Designing a minibinder against PxpB

The target, bacterial 5-oxoprolinase subunit PxpB: MNQYELTYKPFGTSAILVEWPSKIDENIIQDIVAFENSMEKGKGILDTVIAYNSLTIRYDHKIDYKSEVAKLKEQYKAKNKPAEQNSKCWQIPVCYDTEFGLDLTEIAETKKLSVEKVIELHTNPSYLIYFLGFQPGFLYLGGLDDQIHTPRRASPRLRVAKGSVGIGGAQTGVYPQQTSGGWNILGKSPINFFDITKEQPCFAKAGDRIQFVSIDRETFHEIAAEEEKGNYELKFQSL

The starting binder, 72 residues long: MKYSEKEKELIAKILKIMNRIHVILHLAFWEIYKKLVKSGNEKAKEALFSIRGDYEEIYADRFSEIKKLQKQ

The predicted pose of the binder on its target:
């Protein structure tokens, strides 16, 4: 059983910041997820936020810090094995056609790779979701192949389409909404990464994985139509 | 490839600071977003997404950089 030495910090009057050792590490994320899963939700806990190496716990009331920390320490000590048992690898469809992959050809030329090889390198990995960003539906991923690491564009685009899939430095991800952005765009996904009208607004959790799956333009539009109706069921493999 | 112990401590401190700022941004942006969804003000929602997009890309770059530095 992995046990870390945690620090507990007050975070205002109604939240506690729990911190693991200060490094970005898969085992740390798994331990954070395991601790979060072991907690008794709904006993005055509004929500939790997982970040780089921390868990922030928000309460619906003003807390007695010393008493609550003592409870959290006992819960952490008693937690079970890491929660990888419920992890999923989500299969994220991406169309890499040039109408969507605005920068794909340029990346391939710069890297001296074929377009097909760039797509292969982008789709092969099972990317770990370290945590969700502060932009709803944005996923912090690890696992981008070194061969396609590409610096951000010098001049960002004013409008990057919702669902655009890009690379910025060593990071890859999907724009969950239309925004300005400086990442190099490889393709577009028809999946909604965030929907506030659903009980679970984002399908993905810290500790899950994603894999990008190349689809053609016709399939993209078919999935987009089903997603708009709320009828598309995103595929995954249990881990 | 071979950071001193002092340099490793500095990298860890940078991560700690970025982590805490990220949590603050997450909580603040989420509360503002929920209010904007209820109001139906699409212009304000687009402005918020643009600001979030800019900040998120910077933080994603730094996440990758810190991870890379900690392997050295």
């Amino acid at each position: 059983m992995n046990q870390y030495e945690l620090t507990y910090k007050p975070f205002g009057t109604s939240a506690i910041l729990v911190e693991w050792p200060s490094k970005i590490d898969e085992n740390i994320i798994q331990d954070i997820v395991a601790f979060e899963n072991s907690m008794e939700k709904g006993k005055g806990i509004l929500d939790t936020v997982i970040a780089y190496n921390s868990l922030t716990i928000r309460y619906d009331h003003k807390i007695d810090y010393k008493s609550e920390v003592a409870k959290l320490k006992e819960q952490y000590k008693a937690k079970n094995k890491p929660a990888e048992q419920n992890s999923k690898c989500w299969q994220i469809p991406v169309c890499y056609d040039t109408e969507f992959g605005l920068d794909l050809t340029e990346i391939a030329e710069t890297k001296k790779l074929s377009v097909e090889k760039v797509i292969e390198l982008h789709t092969n990995p099972s990317y770990l979701i370290y945590f969700l960003g502060f932009q709803p539906g944005f996923l912090y991923l690890g696992g981008l192949d070194d061969q396609i690491h590409t610096p951000r564009r010098a001049s960002p685009r004013l409008r990057v389409a919702k669902g655009s899939v890009g690379i910025g430095g060593a990071q890859t991800g999907v724009y969950p909404q239309q925004t300005s952005g400086g990442w190099n765009i490889l393709g577009k996904s028809p999946i909604n990464f965030f929907d506030i009208t659903k009980e679970q607004p984002c399908f993905a959790k810290a500790g899950d994985r994603i894999q990008f799956v190349s689809i053609d333009r016709e399939t993209f539009h078919e999935i987009a139509a089903e997603e708009e109706k709320g009828n598309y069921e995103l595929k995954f493999q249990s881990l | 490839m071979k950071y001193s112990e002092k340099e490793k401590e500095l990298i860890a401190k940078i991560l700690k600071i970025m982590n805490r700022i990220h949590v603050i941004l997450h909580l603040a942006f989420w509360e503002i977003y929920k209010k904007l969804v209820k109001s139906g003000n699409e212009k304000a929602k687009e402005a918020l997404f643009s600001i979030r997009g800019d900040y998120e890309e910077i933080y994603a770059d730094r996440f990758s950089e810190i991870k890379k530095l900690q392997k050295q």

The binder meets the site with two helices. Helix 1 lies across target strands bearing V49, T56 and R58, while helix 2 follows target loops bearing Q135, R152 and W183. Both reach target F134 and Y140. All structures here are modeled, so every effect on binding is a prediction. Mutations always refer to the binder, and the starting design is the first lead.

1. Problem: Binder F63 rests against target I24, Y52 and Y140, and binder Q70 hydrogen-bonds to the backbone of target S22 and I24. What follows from F63L with Q70F? Solution: The candidate ranks far lower than the current lead. The model cannot place it reliably, so the new contacts are unknown. Losing either the aromatic ring or the hydrogen bonds could be responsible.

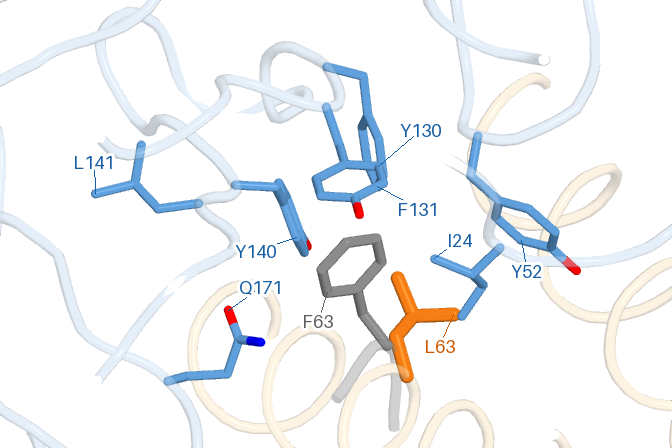
F63L near target I24, Y52 and Y140, with the old side chain gray, the new one orange and target residues blue. Throughout, dashed lines are the polar contacts of just the one model drawn; a bond that most other predictions lack is treated as absent in the text.

2. Problem: Binder R20 forms a salt bridge with target E19 but sits near the positive target K9, and binder V37 grazes target I196. How do R20E and V37L fare? Solution: The ranking is essentially unchanged, and the lead stays. E20 pairs with target K9 but now neighbors target E19, apparently trading one repulsion for another. L37 meets target I196 more fully, without net benefit.

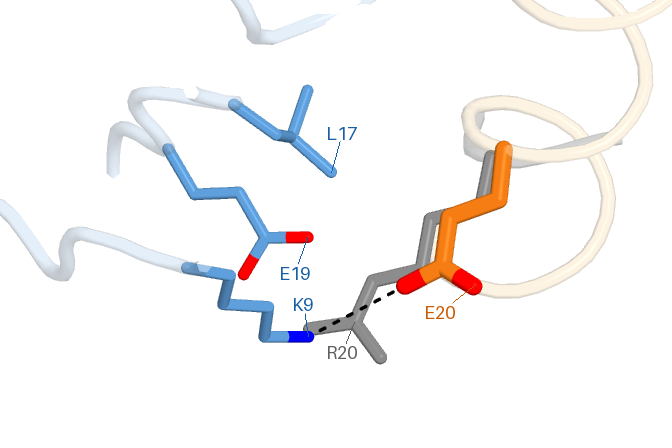
R20E beside target K9, L17 and E19.

3. Problem: Binder M18 has no consistent partner, while binder Q70 bonds to the target backbone. What happens with M18I and Q70I? Solution: This pair is far inferior by the score, and its placement is uncertain. As in candidate 1, a hydrophobic residue at 70 cannot make glutamine's hydrogen bonds, a plausible shared cause.

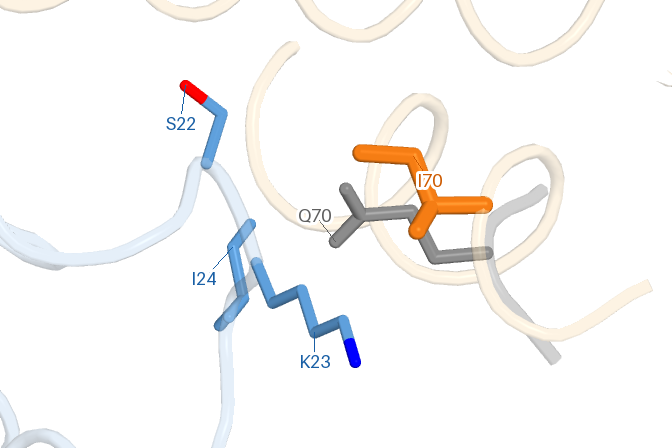
Q70I beside target S22, K23 and I24.

4. Problem: Binder A12 brushes target S22, and binder V23 nestles against target F11 and T56. What do A12T and V23H do? Solution: The design ranks much lower. T12 remains peripheral, while H23 reaches more residues and hydrogen-bonds to target S54 and T56. Binder H26 loses its bond to the target G133 backbone. A bulky polar ring probably crowds a space suited to valine, despite the extra contacts.

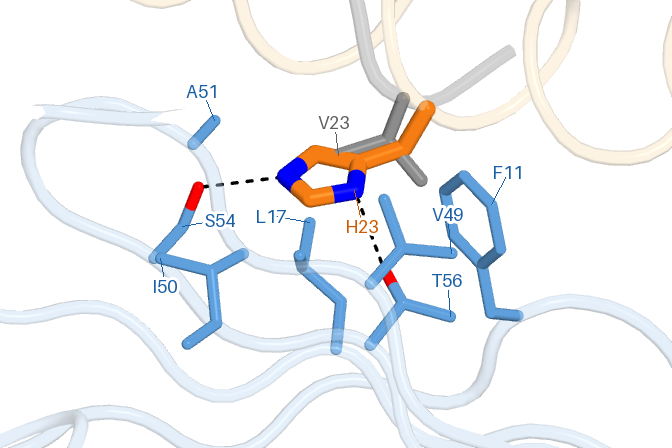
V23H among target F11, V49, S54 and T56.

5. Problem: Binder E56 hydrogen-bonds to target Y140 and the backbone of target F134 and Q135, and binder F63 touches target I24, Y52 and Y140. How do E56G and F63Q compare? Solution: They rank far below the lead. G56 offers only a backbone bond to target Y140, a partner that Q63 loses. Removing the glutamate's network is a likely cost, and glycine also tends to weaken helices.

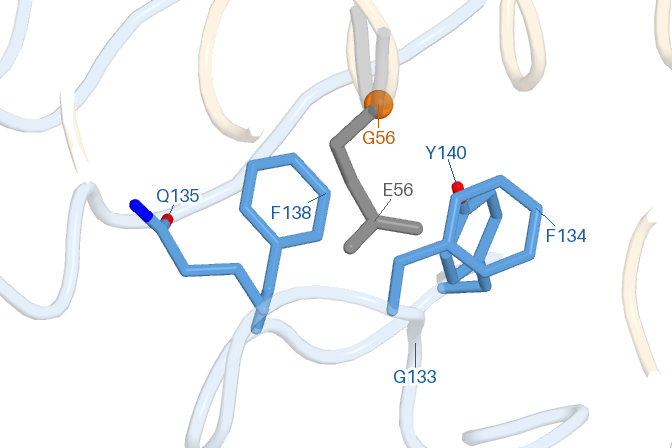
E56G beside target F134, Q135 and Y140.

6. Problem: Binder F29 leans on target F134, and binder A12 skims target S22. What is the effect of A12T with F29M? Solution: The candidate is inferior by the score. Both positions keep their partners, though binder H22 loses touch with target F134. Flexible methionine may support that ring less well than phenylalanine, but the threonine could also contribute.

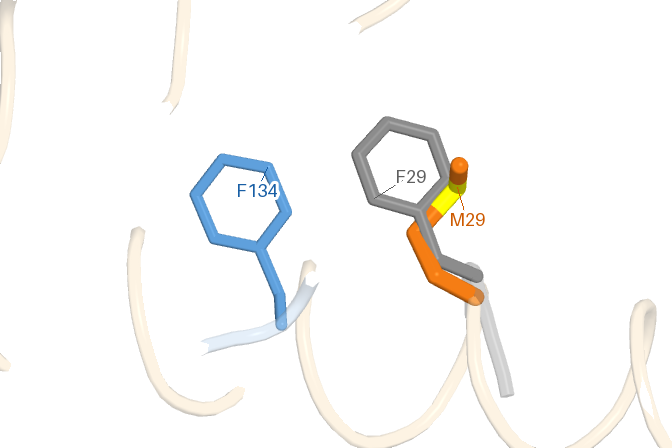
F29M beside target F134.

7. Problem: Binder E57 forms a salt bridge with target R152 and hydrogen-bonds to target Y175 and the G182 backbone, while binder A12 lies near target S22. Where do A12L and E57F rank? Solution: They rank far lower. L12 remains marginal, and F57 touches target F138, Y175 and W183 but makes none of the polar bonds. Despite its aromatic walls, this pocket seems to favor a carboxylate.

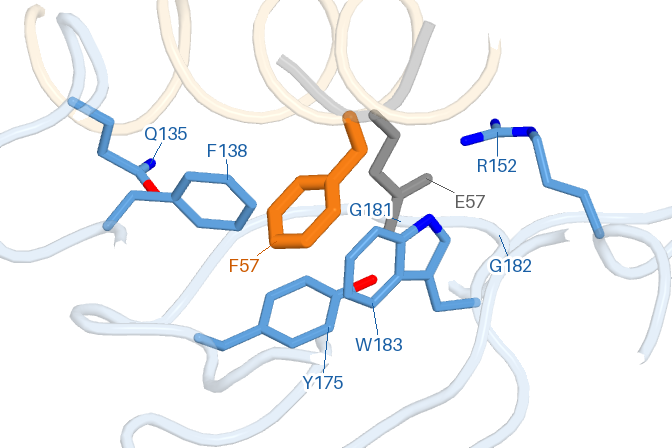
E57F among target F138, R152, Y175 and W183.

8. Problem: Binder F49 touches target Q177, and binder G53 only just reaches target Q135 and T179. What comes of F49W and G53S? Solution: The candidate ranks higher and becomes the current lead. W49 hydrogen-bonds to target Q135 and spreads over target P136, P176, Q177, T179 and F194. S53 bonds to the target S180 backbone. Both plausibly fill spare room while adding a hydrogen bond, and their shares cannot be separated.

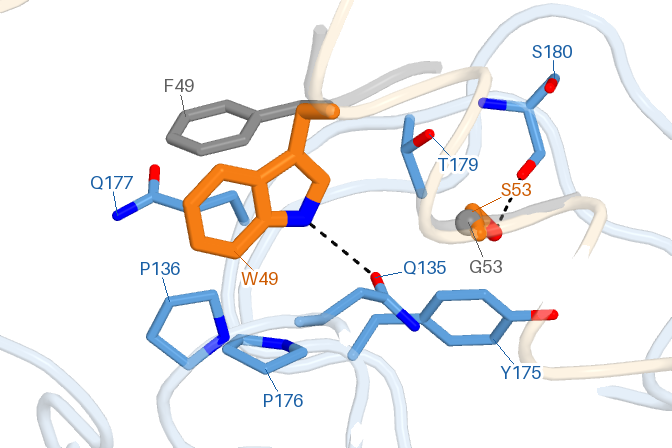
F49W and G53S near target Q135, P136, Q177, T179 and S180.

9. Problem: In this lead, binder H22 contacts target Y52, F131 and F134, and binder Y55 lies against target F134. What do H22F and Y55Q bring? Solution: The pair is superior by the score, and both mutations carry forward. F22 sits among target A51, F131, G133 and F134, while Q55 still touches target F134. A nonpolar ring may suit this hydrophobic patch better than histidine, though neither mutation is tested alone.

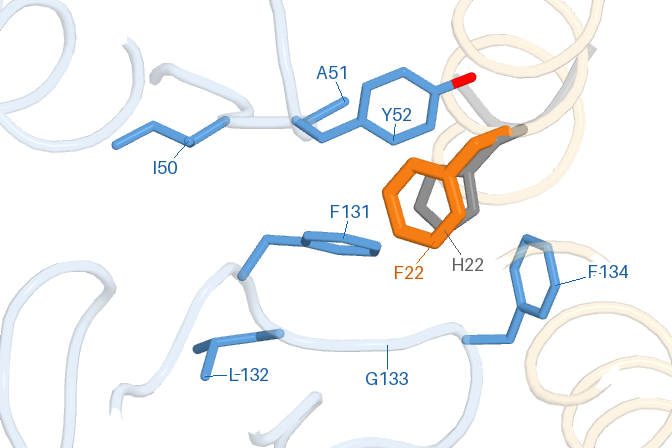
H22F among target A51, F131, G133 and F134.

10. Problem: Binder A12 and D54 make only glancing contact with target S22 and S180, respectively. How do A12M and D54N perform? Solution: The design ranks far below the current lead. M12 stays at the fringe, N54 has no lasting partner, and binder H26 loses contact with target F134. These small shifts do not explain so large a drop.

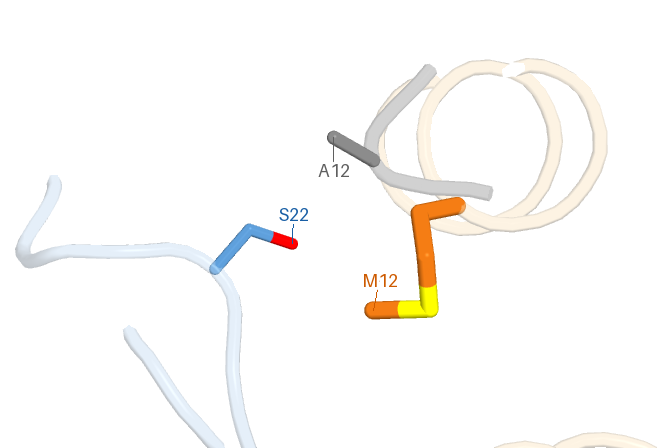
A12M near target S22, with the old binder laid onto the new pose.

11. Problem: Binder D61 forms a salt bridge with target R152, and binder F63 now touches target I24, Y52, Y130, F131, Y140 and Q171. What results from D61T and F63L? Solution: The candidate ranks lower. T61 hydrogen-bonds to target W183 but gives up the charge pair, and L63 retains only target Y52. Either loss could matter. Since a complex is still predicted, F63L alone seems unlikely to explain candidate 1.

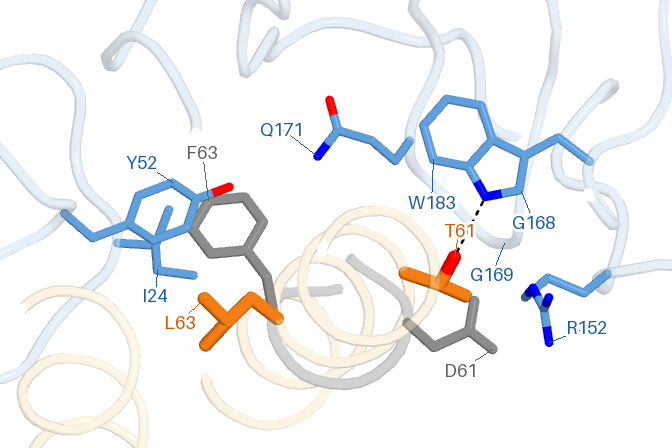
F63L and D61T near target Y52, R152 and W183.

12. Problem: Binder W49 spans target Q135, P136, P176 and Q177, and binder E56 bonds to the target F134 and Q135 backbone. What about W49V with E56F? Solution: This combination is inferior by the score. V49 reaches only target Q177, and F56 meets target F138, Y140 and W183 without hydrogen bonds. The new aromatic contacts apparently cannot repay the lost bonds and tryptophan surface.

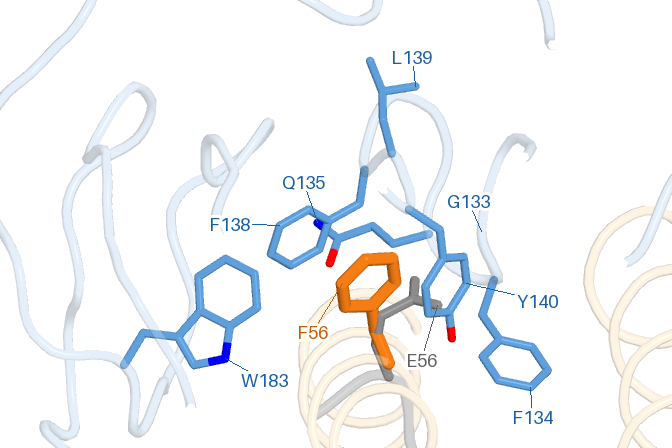
E56F among target F134, F138, Y140 and W183.

13. Problem: Binder S53 and Q70 hydrogen-bond to the backbone of target S180 and I24, respectively. How does S53L with Q70S rank? Solution: It ranks lower than the lead. L53 touches target Y175, T179, S180 and G181 but lacks the hydroxyl, and S70 hardly reaches target I24. The two missing backbone bonds are the likely cost.

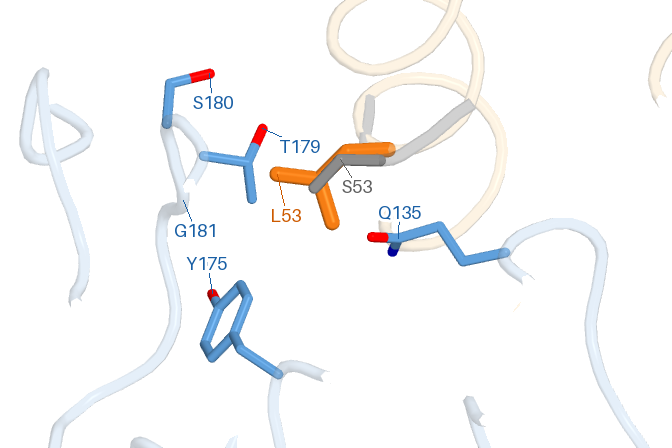
S53L beside target Y175, T179, S180 and G181.

14. Problem: Binder F29 contacts target F134, and binder F63 fits among target Y52, Y140 and their neighbors. What happens with F29L and F63P? Solution: The candidate is far inferior by the score. L29 keeps its partner, but P63 touches only target Y52. Proline lacks the amide hydrogen a helix needs, so it may distort helix 2 besides removing the ring.

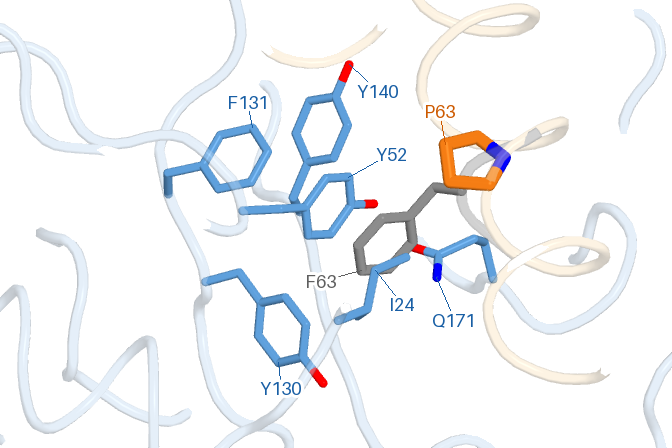
F63P near target I24, Y52, F131 and Y140.

15. Problem: Binder D61 pairs with target R152, and binder S64 hydrogen-bonds to target Q171. How do D61M and S64A fare? Solution: Together they rank lower. M61 lies against target R152, G168 and W183, and A64 against target A170 and Q171. Nonpolar contact seems a poor exchange for the two polar bonds, and this echoes the lost salt bridge in candidate 11.

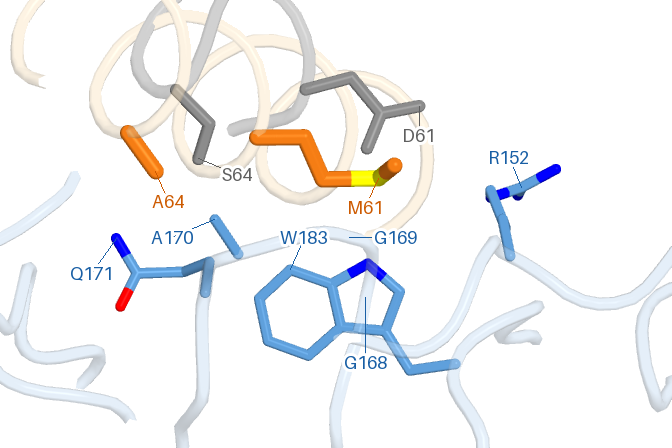
D61M and S64A near target R152, A170, Q171 and W183.

16. Problem: Binder L15 covers target S22, K23, I24 and Y52, and binder E57 engages target R152, Y175 and G182. What do L15N and E57Q yield? Solution: The result is inferior by the score. N15 only grazes target Y52. Q57 hydrogen-bonds to target R152 and the S180 backbone, but the salt bridge is gone. The charge may matter, as in candidate 7, and so may the leucine's lost coverage.

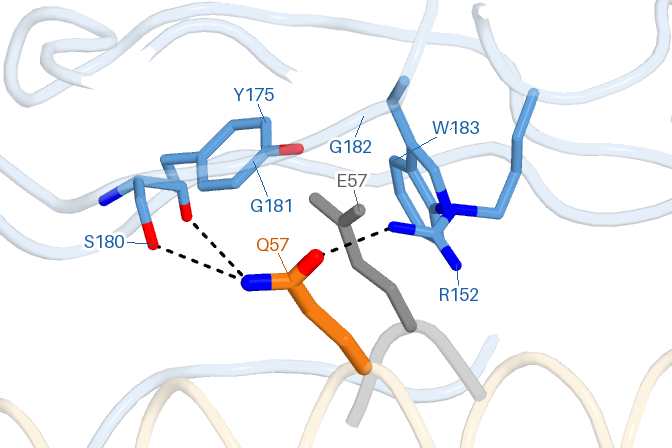
E57Q among target R152, Y175, S180 and G182.

17. Problem: Binder E31 forms a salt bridge with target R58, and binder Q55 touches target F134. What is the outcome of E31I with Q55L? Solution: The candidate ranks about level with the lead, which is kept. I31 has little contact with target R58, while L55 still meets target F134. This salt bridge appears dispensable, unless the leucine offsets its loss.

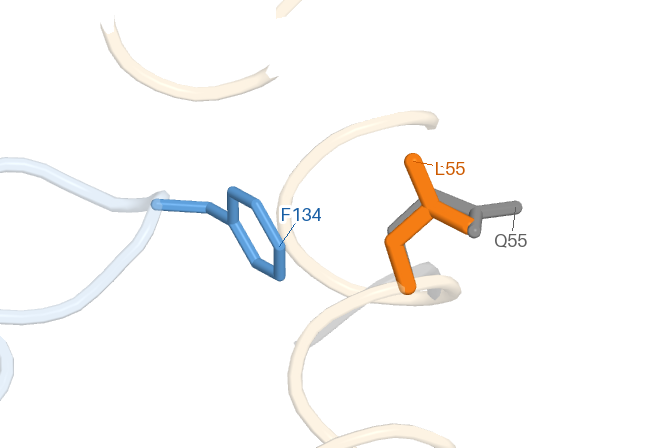
Q55L beside target F134.

18. Problem: Binder K16 lies loosely near target E19 and S22, and binder R52 rests on target F134 and P136. Where do K16Q and R52M place? Solution: The candidate ranks higher and takes the lead. The backbones of binder Q16 and A12 hydrogen-bond to target S22, and M52 contacts target F134, Q135 and P136. Uncharged methionine may suit this largely nonpolar surface better, although either mutation could supply the gain.

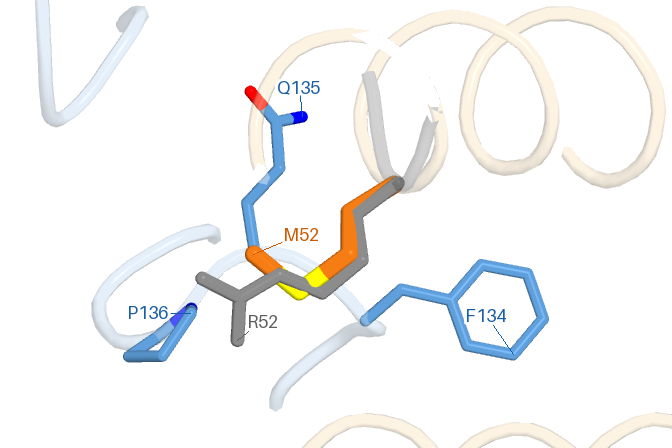
R52M beside target F134, Q135 and P136.

The best design overall carries K16Q, H22F, F49W, R52M, G53S and Y55Q. It ranks far higher than the start, and its interface is predicted with confidence.

Final sequence: MKYSEKEKELIAKILQIMNRIFVILHLAFWEIYKKLVKSGNEKAKEALWSIMSDQEEIYADRFSEIKKLQKQ

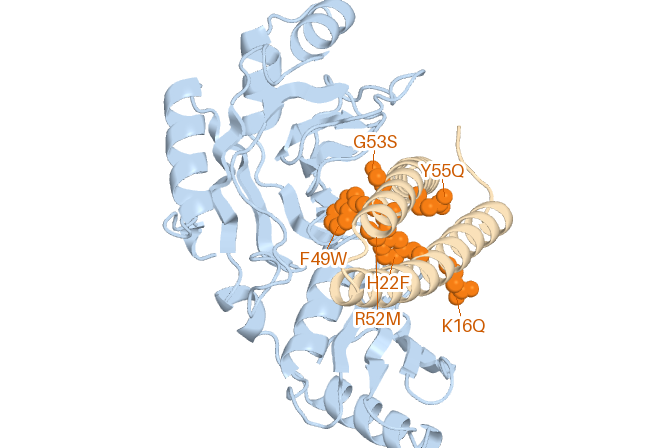
The final complex, with the target pale blue, the binder pale orange and side chains that differ from the start as orange spheres.

What does this target want from a binder? Mutations come in pairs, so each preference is an inference. The predictions favor hydrophobic side chains around target F134 and P136, with phenylalanine at binder 22 and 29, methionine at 52 and tryptophan at 49. They also favor keeping binder L15, F63 and a compact V23.

On the polar side, they favor binder E56 against the target F134 and Q135 backbone, and binder E57 and D61 beside target R152. Binder S53 and Q70 supply further hydrogen bonds to the target backbone. Binder positions 20, 31, 37 and 55 appear more tolerant.

The predictions disfavor trading these polar bonds for nonpolar bulk, crowding binder position 23, or introducing glycine or proline into helix 2. Every candidate that enlarges binder A12 also ranks lower, for unclear reasons.